# Lipoyl Synthase and a Helical Minibinder: A Worked Example

The target is bacterial lipoyl synthase.

Target sequence: MNSLRVSQILSQLGATTVCQHAQCPNIARCFLEGQATFMILGSTCTRQCRFCAVYKSDARPLSVDMDEPSRIREAVRLMNLSYVVITSVTRDDLPDAGSLSFVRTIEAVRSLSKDIKIEVLIPDFQGKALSLKRVLDAGPDVLAHNLETVERLYKDVRPQANYRLSLRLLSQVKEGNLKILTKSSLMLGLGETREELIAALQDLQKCGCDILTLGQYLAPSKNHYPVQEFISREQFKEYEEIAYDLGFKSVMSGPLVRSSYRAQEAYNNSINPNFQIPNPKQIPISKF

Starting binder, the first template: MSLVDELEEIFDEAEDSDDYEELEKVARKIAKKMNNSKDMSDEERMEAQEILMSVYELLEEIEE

Predicted complex (target, then binder):
Amino acid sequence: MNSLRVSQILSQLGATTVCQHAQCPNIARCFLEGQATFMILGSTCTRQCRFCAVYKSDARPLSVDMDEPSRIREAVRLMNLSYVVITSVTRDDLPDAGSLSFVRTIEAVRSLSKDIKIEVLIPDFQGKALSLKRVLDAGPDVLAHNLETVERLYKDVRPQANYRLSLRLLSQVKEGNLKILTKSSLMLGLGETREELIAALQDLQKCGCDILTLGQYLAPSKNHYPVQEFISREQFKEYEEIAYDLGFKSVMSGPLVRSSYRAQEAYNNSINPNFQIPNPKQIPISKF
Amino acid sequence: MSLVDELEEIFDEAEDSDDYEELEKVARKIAKKMNNSKDMSDEERMEAQEILMSVYELLEEIEE
């Protein structure tokens, strides 16, 4: 399915992908690989993170659209997707922080096939334990929550978020259901030191985080938090090796990497510890 | 000439290359120039980051 057909399907159904809103450079690659990341609960975030391209819309968050799960289900069917990522903007305005919409969307996609893998990328739900429990009980294959940056930088980059709350959320997934893989991501080049990054990776490992992505922070506009450093490919490779040494099951580390970058590959690597993603010229044949 | 103009020339000379090691040296050179510049405006940094990402996209295409 080419990117033009994907866009036509999404437009006809009124379904939204994160790549369209965030201007992701990997949009064509994701669609060609049978993967898409759907954004639910509208495009208006209730927080003012300084790194996020999606955030700068005005106006009030939309009411919950009860037909959205079925529209996403139909998009998944028409696009013949095998790996589905579901995410939302942060909805602190909702009593459940948006968790029921995640549940309904998981259930809608599950109704198509048991073979479809479902990853959810959730906000922190304001630490509401019932919200997290609902999503765990719905049984995604991967639950992702992005740490985004090191603790020191939260006040400057994510002032309405809490580093320790995000770590606690990831730990609670493992306490609640050990079969769900956990995933987190950091953007590098925000001004973190090497020591601070390694400390953050250790914090994630202590939470039992299985899958890690590390990518280069790129400012979406001149009004966003400025890039402090462009991390070299050698540094990304070094951090990848450090993360594997710490015990992460799957690591994607590089300047073009995003949290949903090759999500199906990351998942497959995490369930088969002897499987390695080779040099692009030597792609192994494996069941994803 | 401006730093962005320099980076554009470096990219233009390399963009047709299929030599992985040459492109990797180019990416490293561009990243170093960007990291070492203290007087680049926010607009110049935005333009420069796009150039650097274009080199990384070329490298990823060769790796595939």

Every structure and every binding outcome below is computed by a model; none is an experimental finding.

## 1. Trial 1: E24Q, Q49F, E63Q

Carrying E24Q, Q49F and E63Q together, the binder is predicted to attach to the target far less firmly than the template, which stays unchanged. In the template, Glu24 on helix 2 and Glu63 on helix 3 both form salt bridges with the target's Arg233. Gln49, midway along helix 3, packs against the target's Leu218 and Phe230, and its side chain hydrogen-bonds to the backbone of Ala219. With the swaps, the model finds no dependable pose, so the new contacts cannot be read. One plausible reason is the loss of two negative charges facing an arginine, but Q49F changes at the same time and the trial cannot divide the blame.

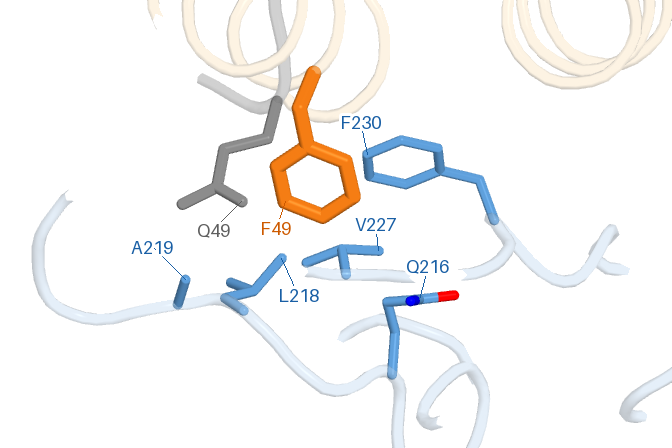
Close-up of Q49F, with the old side chain in gray, the new one in orange and target residues, including Leu218, Ala219 and Phe230, in blue. Dashes in these pictures mark polar contacts in a single prediction; the text counts only contacts that most of the models share.

## 2. Trial 2: Q49M

Variant Q49M is annotated, by prediction, as strongly affinity-lowering, and the template is kept. This swap stands alone, so the result belongs to position 49. Gln49 combines packing on the target's Leu218 and Phe230 with a hydrogen bond to the backbone of Ala219. Met is of similar length and could still offer greasy contact, but it lacks the amide group. The likely inference is that the polar part of Gln matters here, although the model gives no reliable pose in which to check it.

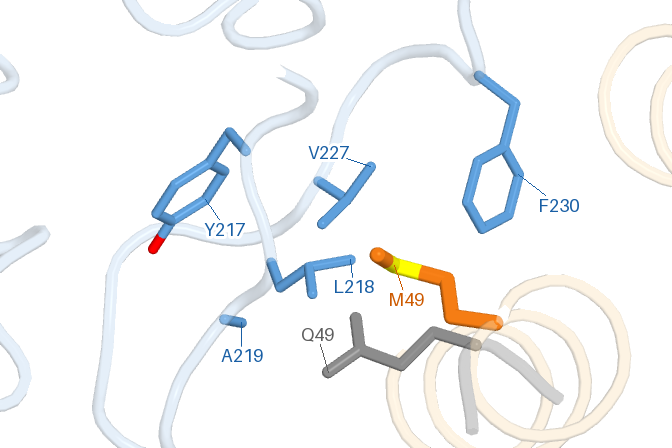
Close-up of Q49M beside the target's Leu218, Ala219 and Phe230.

## 3. Trial 3: Q49R

For variant Q49R, predicted target affinity versus the template is much lower, and the template does not change. Arg is polar and can form hydrogen bonds, so losing that ability cannot be the whole story at position 49. Arg is also longer than Gln and positively charged, and the neighbors it would meet include the nonpolar Leu218 and Phe230 of the target. Its size and charge probably suit that setting poorly. Once more the modelled complex lacks a trustworthy arrangement, so this remains an inference.

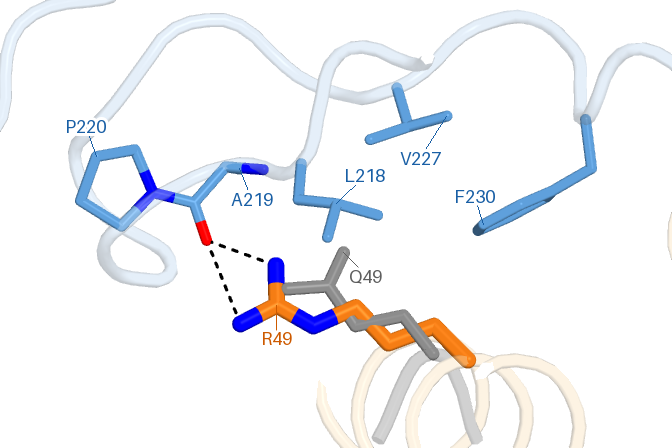
Close-up of Q49R beside the target's Leu218, Ala219, Pro220 and Phe230.

## 4. Trial 4: E24Q, N35K, E43Y

With E24Q, N35K and E43Y, the binder appears, in the model, to bind the target much less tightly, and the template stays in place. Glu24 pairs with the target's Arg233, and Glu43, near the start of helix 3, pairs with Lys222. Asn35, at the end of helix 2, packs on Phe230 and hydrogen-bonds to its backbone through the side chain. Two of the swaps remove a negative charge that faces a positive one, which may contribute to the loss. The pose is too uncertain to show what replaces these contacts, and the three effects cannot be separated.

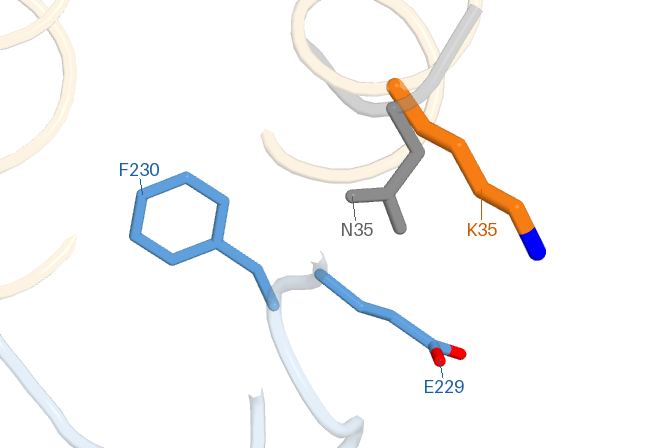
Close-up of N35K beside the target's Glu229 and Phe230.

## 5. Trial 5: E22Y, D42P, L59I

Carrying E22Y, D42P and L59I, the binder is predicted to attach to the target more firmly, and this variant becomes the new template. The contacts at the three sites hardly explain why. Position 22 on helix 2 has no steady target contact before or after. Position 42, at the start of helix 3, packs on the target's Lys222 as either Asp or Pro. Position 59, late in helix 3, packs on Arg233 as either Leu or Ile. The gain belongs to the group, and its source stays open.

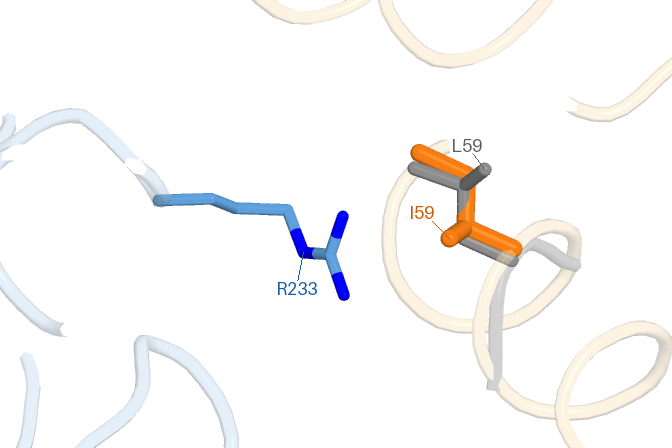
Close-up of L59I beside the target's Arg233.

## 6. Trial 6: M46I

Variant M46I is annotated, by prediction, as affinity-enhancing, and it is carried forward as the template. Met46 on helix 3 packs on the target's Ala219, Ser221 and Lys222. Ile46 keeps the first two neighbors and gives up Lys222. A shorter contact list therefore accompanies a better predicted result, a reminder that counting neighbors is not the same as estimating affinity. Because the swap is made alone, the benefit can be assigned to position 46, though the contacts do not reveal its cause.

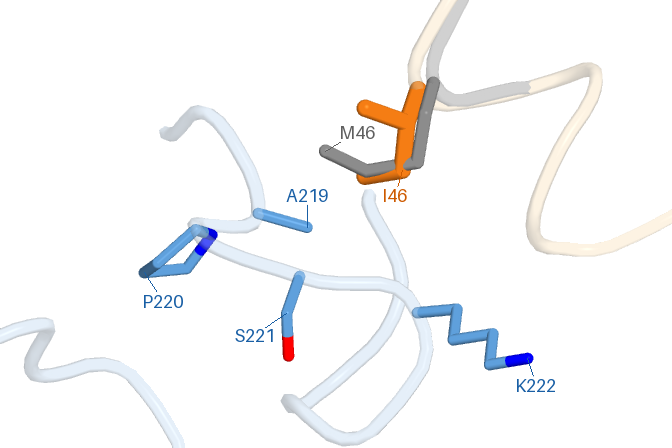
Close-up of M46I beside the target's Ala219, Pro220, Ser221 and Lys222.

## 7. Trial 7: L52N, E57K, E64A

For the variant with L52N, E57K and E64A, predicted target affinity versus the template is much lower, so the template is retained. Leu52 on helix 3 packs on the target's Phe230; Asn52 makes only slight contact with it. Position 57 still packs on Leu256 after Glu becomes Lys. At the chain's end, Ala64 loses the salt bridges that Glu64 makes with Arg29 and Arg262, and nearby Glu60 also loses its salt bridge with Arg262. Replacing a nonpolar side chain with a polar one against Phe230 is a reasonable suspect, but not an isolated one.

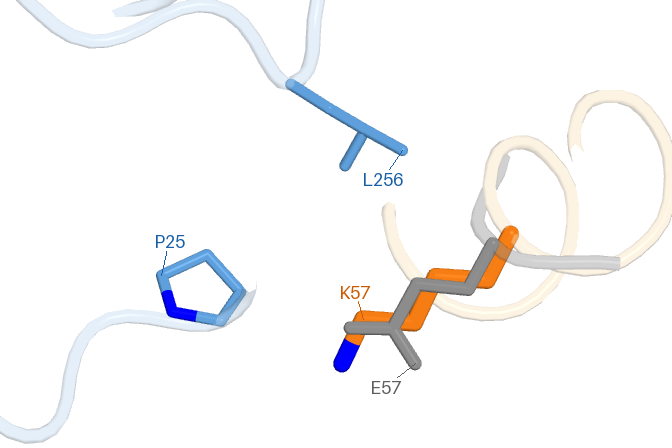
Close-up of E57K beside the target's Pro25 and Leu256.

## 8. Trial 8: A31L, Y56R, E63K

With A31L, Y56R and E63K, the binder appears, in the model, to bind the target much less tightly, and the template stands. Ala31 on helix 2 only grazes the target's Phe230. Tyr56 on helix 3 packs on Arg233, Pro255 and Leu256, while Glu63 forms a salt bridge with Arg233. Two swaps thus place positive side chains where the template meets a positive arginine, and repulsion is a likely contributor. No credible pose emerges to confirm it, and A31L cannot be excluded as a factor.

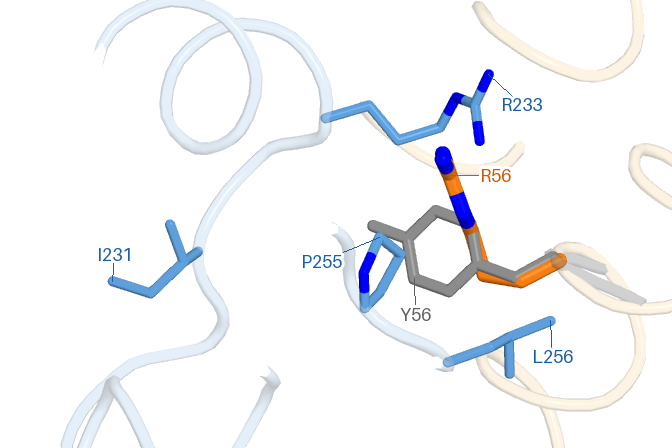
Close-up of Y56R, laid onto the earlier design's pose, beside the target's Ile231, Arg233, Pro255 and Leu256.

## 9. Trial 9: M53L, Y56F, I59K

Carrying M53L, Y56F and I59K, the binder is predicted to attach to the target far less firmly, and the template is not replaced. All three sites lie on helix 3. Met53 packs on the target's Leu218, Tyr56 on Arg233, Pro255 and Leu256, and Ile59 on Arg233. M53L and Y56F keep the side chains largely nonpolar, whereas I59K brings a positive charge toward Arg233, which may be unfavorable. The model offers no settled pose, so the share of each swap is unknown.

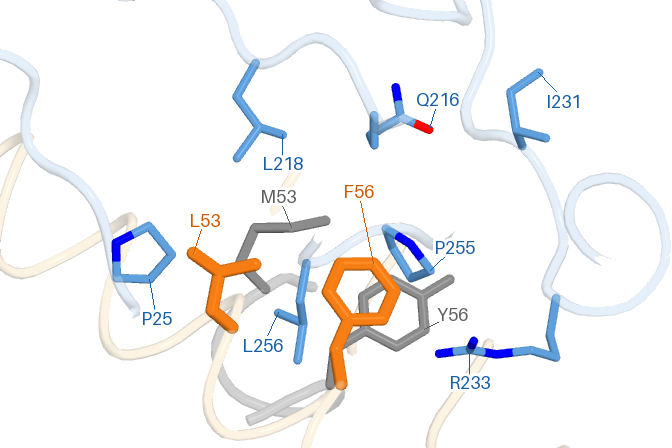
Close-up of Y56F and M53L beside the target's Leu218, Arg233, Pro255 and Leu256.

## 10. Trial 10: N35F, M53A, E57V

Variant N35F, M53A, E57V is annotated, by prediction, as strongly affinity-lowering, and the template remains. Asn35 packs on the target's Glu229 and Phe230 and hydrogen-bonds to the backbone of Phe230. Phe35 has only a faint contact with Gln228. Ala53 and Val57 also touch their surroundings weakly, where Met53 packs on Leu218 and Glu57 on Leu256. Elsewhere, Arg28 loses its salt bridge with Glu234, while Tyr20, Ala31 and Ile46 gain some packing. Smaller side chains at 53 and 57 plausibly leave less contact, but the loss is shared by all three swaps.

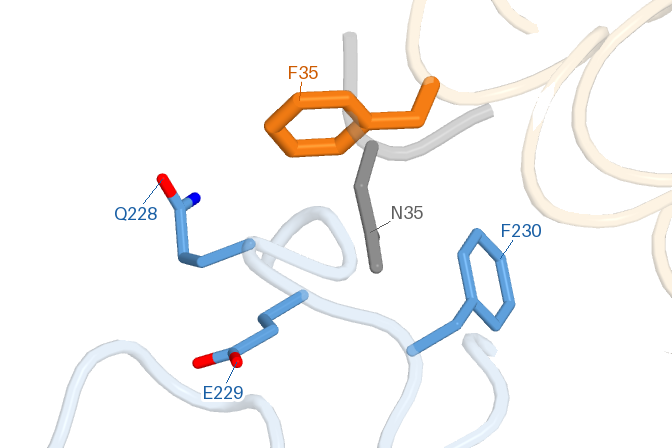
Close-up of N35F beside the target's Gln228, Glu229 and Phe230.

## 11. Trial 11: Q49L

For variant Q49L, predicted target affinity versus the template is much lower, and the template holds. As a single swap, it tests position 49 directly. Leu is nonpolar, like the target's Leu218 and Phe230, yet it cannot replace the side-chain hydrogen bond from Gln49 to the backbone of Ala219. That missing polar group is a likely part of the explanation, though the absence of a reliable pose prevents a direct comparison.

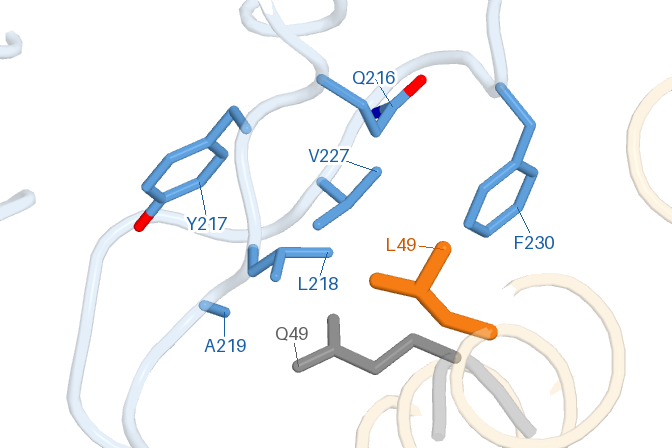
Close-up of Q49L beside the target's Leu218, Ala219, Val227 and Phe230.

## 12. Trial 12: E64A

With E64A, the binder appears, in the model, to bind the target just as tightly, and the template is left as it is. Glu64, the last residue, forms salt bridges with the target's Arg29 and Arg262; Ala64 has no steady contact at all. The prediction suggests that these charge pairs add little at the chain's end. It also sheds light on Trial 7: E64A alone does not reproduce that large loss, so suspicion moves to L52N, E57K or the combination.

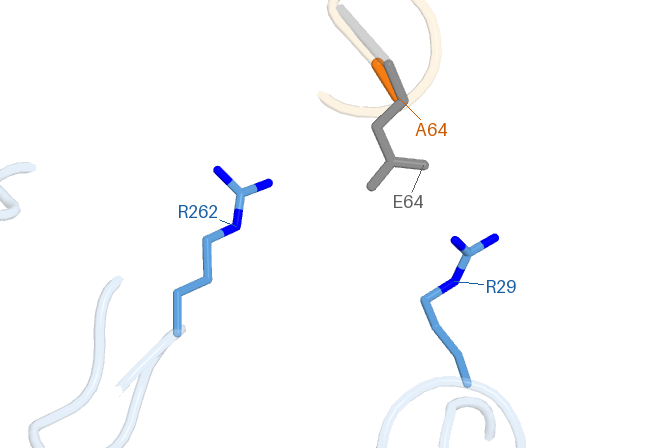
Close-up of E64A beside the target's Arg29 and Arg262.

## 13. Trial 13: E64D

Carrying E64D, the binder is predicted to attach to the target with equal firmness, and the template does not move. Asp is one carbon shorter than Glu but has the same negative charge, and it keeps the salt bridges with the target's Arg29 and Arg262. The unchanged contacts fit the unchanged outcome.

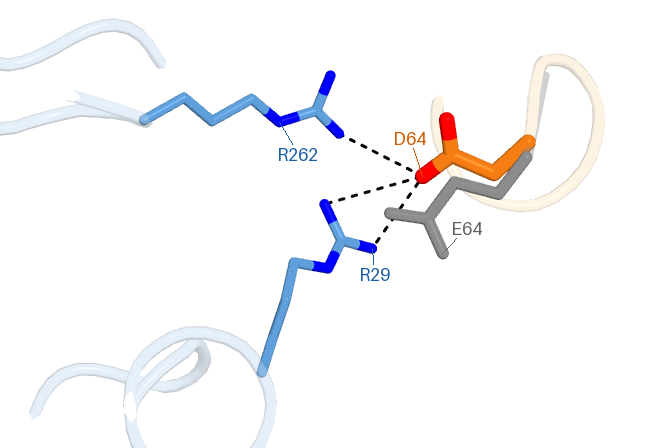
Close-up of E64D beside the target's Arg29 and Arg262.

## 14. Trial 14: I30M, E43D, R45Q

Variant I30M, E43D, R45Q is annotated, by prediction, as affinity-enhancing, and it becomes the template. Position 30 on helix 2 has no steady target contact with either residue. At position 43, the shorter Asp loses the salt bridge with the target's Lys222 and keeps only a marginal touch. At position 45 on helix 3, Arg makes no steady contact, whereas Gln packs on Val227 and hydrogen-bonds to its backbone. That new contact may outweigh the lost salt bridge, but the swaps are not tested separately.

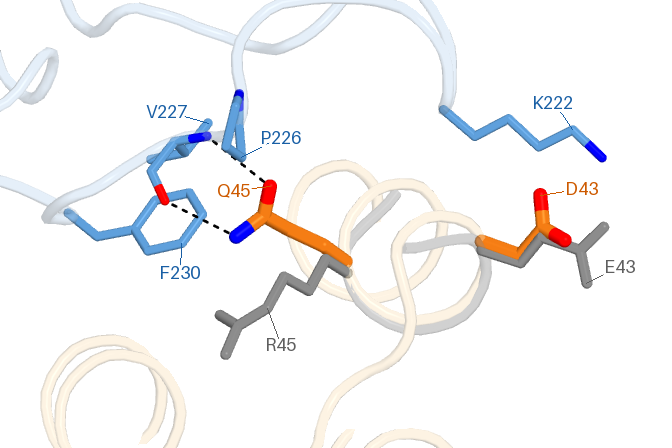
Close-up of R45Q and E43D beside the target's Lys222, Pro226, Val227 and Phe230.

## 15. Trial 15: E24R, Y56H, E63N

For the variant with E24R, Y56H and E63N, predicted target affinity versus the template is much lower, and the template is kept. Glu24 and Glu63 both form salt bridges with the target's Arg233, and Tyr56 packs on the same residue as well as on Pro255 and Leu256. Glu24 also sits near the target's Glu234, a like-charge clash that Arg might relieve. Yet Arg24 would face Arg233, and Asn63 carries no charge to balance it, a likely disadvantage. No dependable pose is available to test this.

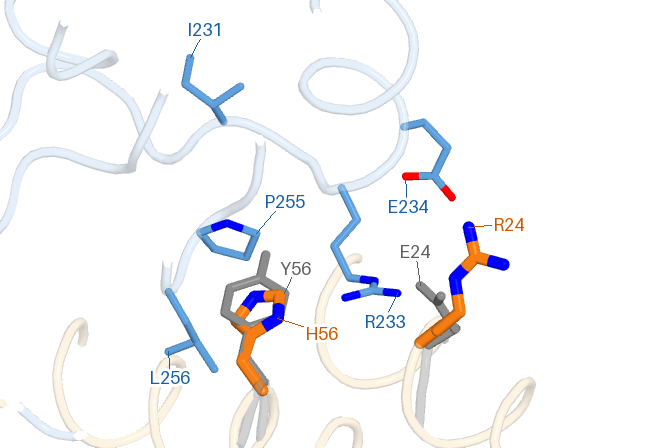
Close-up of Y56H and E24R, laid onto the earlier design's pose, beside the target's Arg233, Glu234, Pro255 and Leu256.

## The final design

The best design overall is the variant from Trial 14, which combines E22Y, I30M, D42P, E43D, R45Q, M46I and L59I. Its predicted affinity is far higher than that of the starting binder.

Final binder sequence: MSLVDELEEIFDEAEDSDDYEYLEKVARKMAKKMNNSKDMSPDEQIEAQEILMSVYELIEEIEE

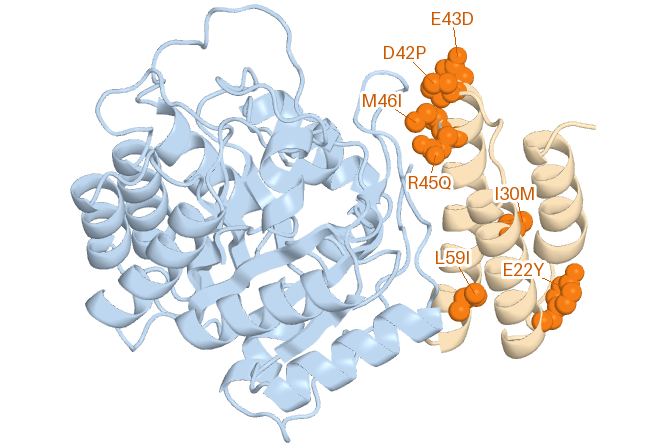
The whole final complex, with the target in pale blue, the binder in pale orange and the side chains that differ from the start shown as orange spheres.

## What this target wants from a binder

The clearest lesson concerns position 49. The predictions favor Gln there, facing the target's Leu218, Ala219 and Phe230. Met, Leu and Arg each fail alone, and Phe fails in company. A side chain of moderate size that is both polar and uncharged fits all four results; avoid purely greasy or charged replacements.

Around the target's Arg233, the predictions favor negative side chains at 24 and 63 and Tyr at 56. Neutral or positive replacements at 24 and 63 appear only in losing groups, as do Arg, Phe and His at 56, so their individual costs remain unproven. Ile at 59 belongs to a winning group, Lys to a losing one.

Near the target's Phe230, Asn35 and Leu52 are worth keeping, with Met53 beside Leu218, though their replacements were also tested only in groups. Ile at 46 is favored on its own evidence. Gln at 45 is promising for its contact with Val227, but its benefit is not isolated.

Not every salt bridge deserves protection. The one at 64 seems dispensable, and the one at 43 is lost within a winning group. The predictions favor guarding the center of helix 3 and the negative charges around Arg233 first, and exploring the edges afterward.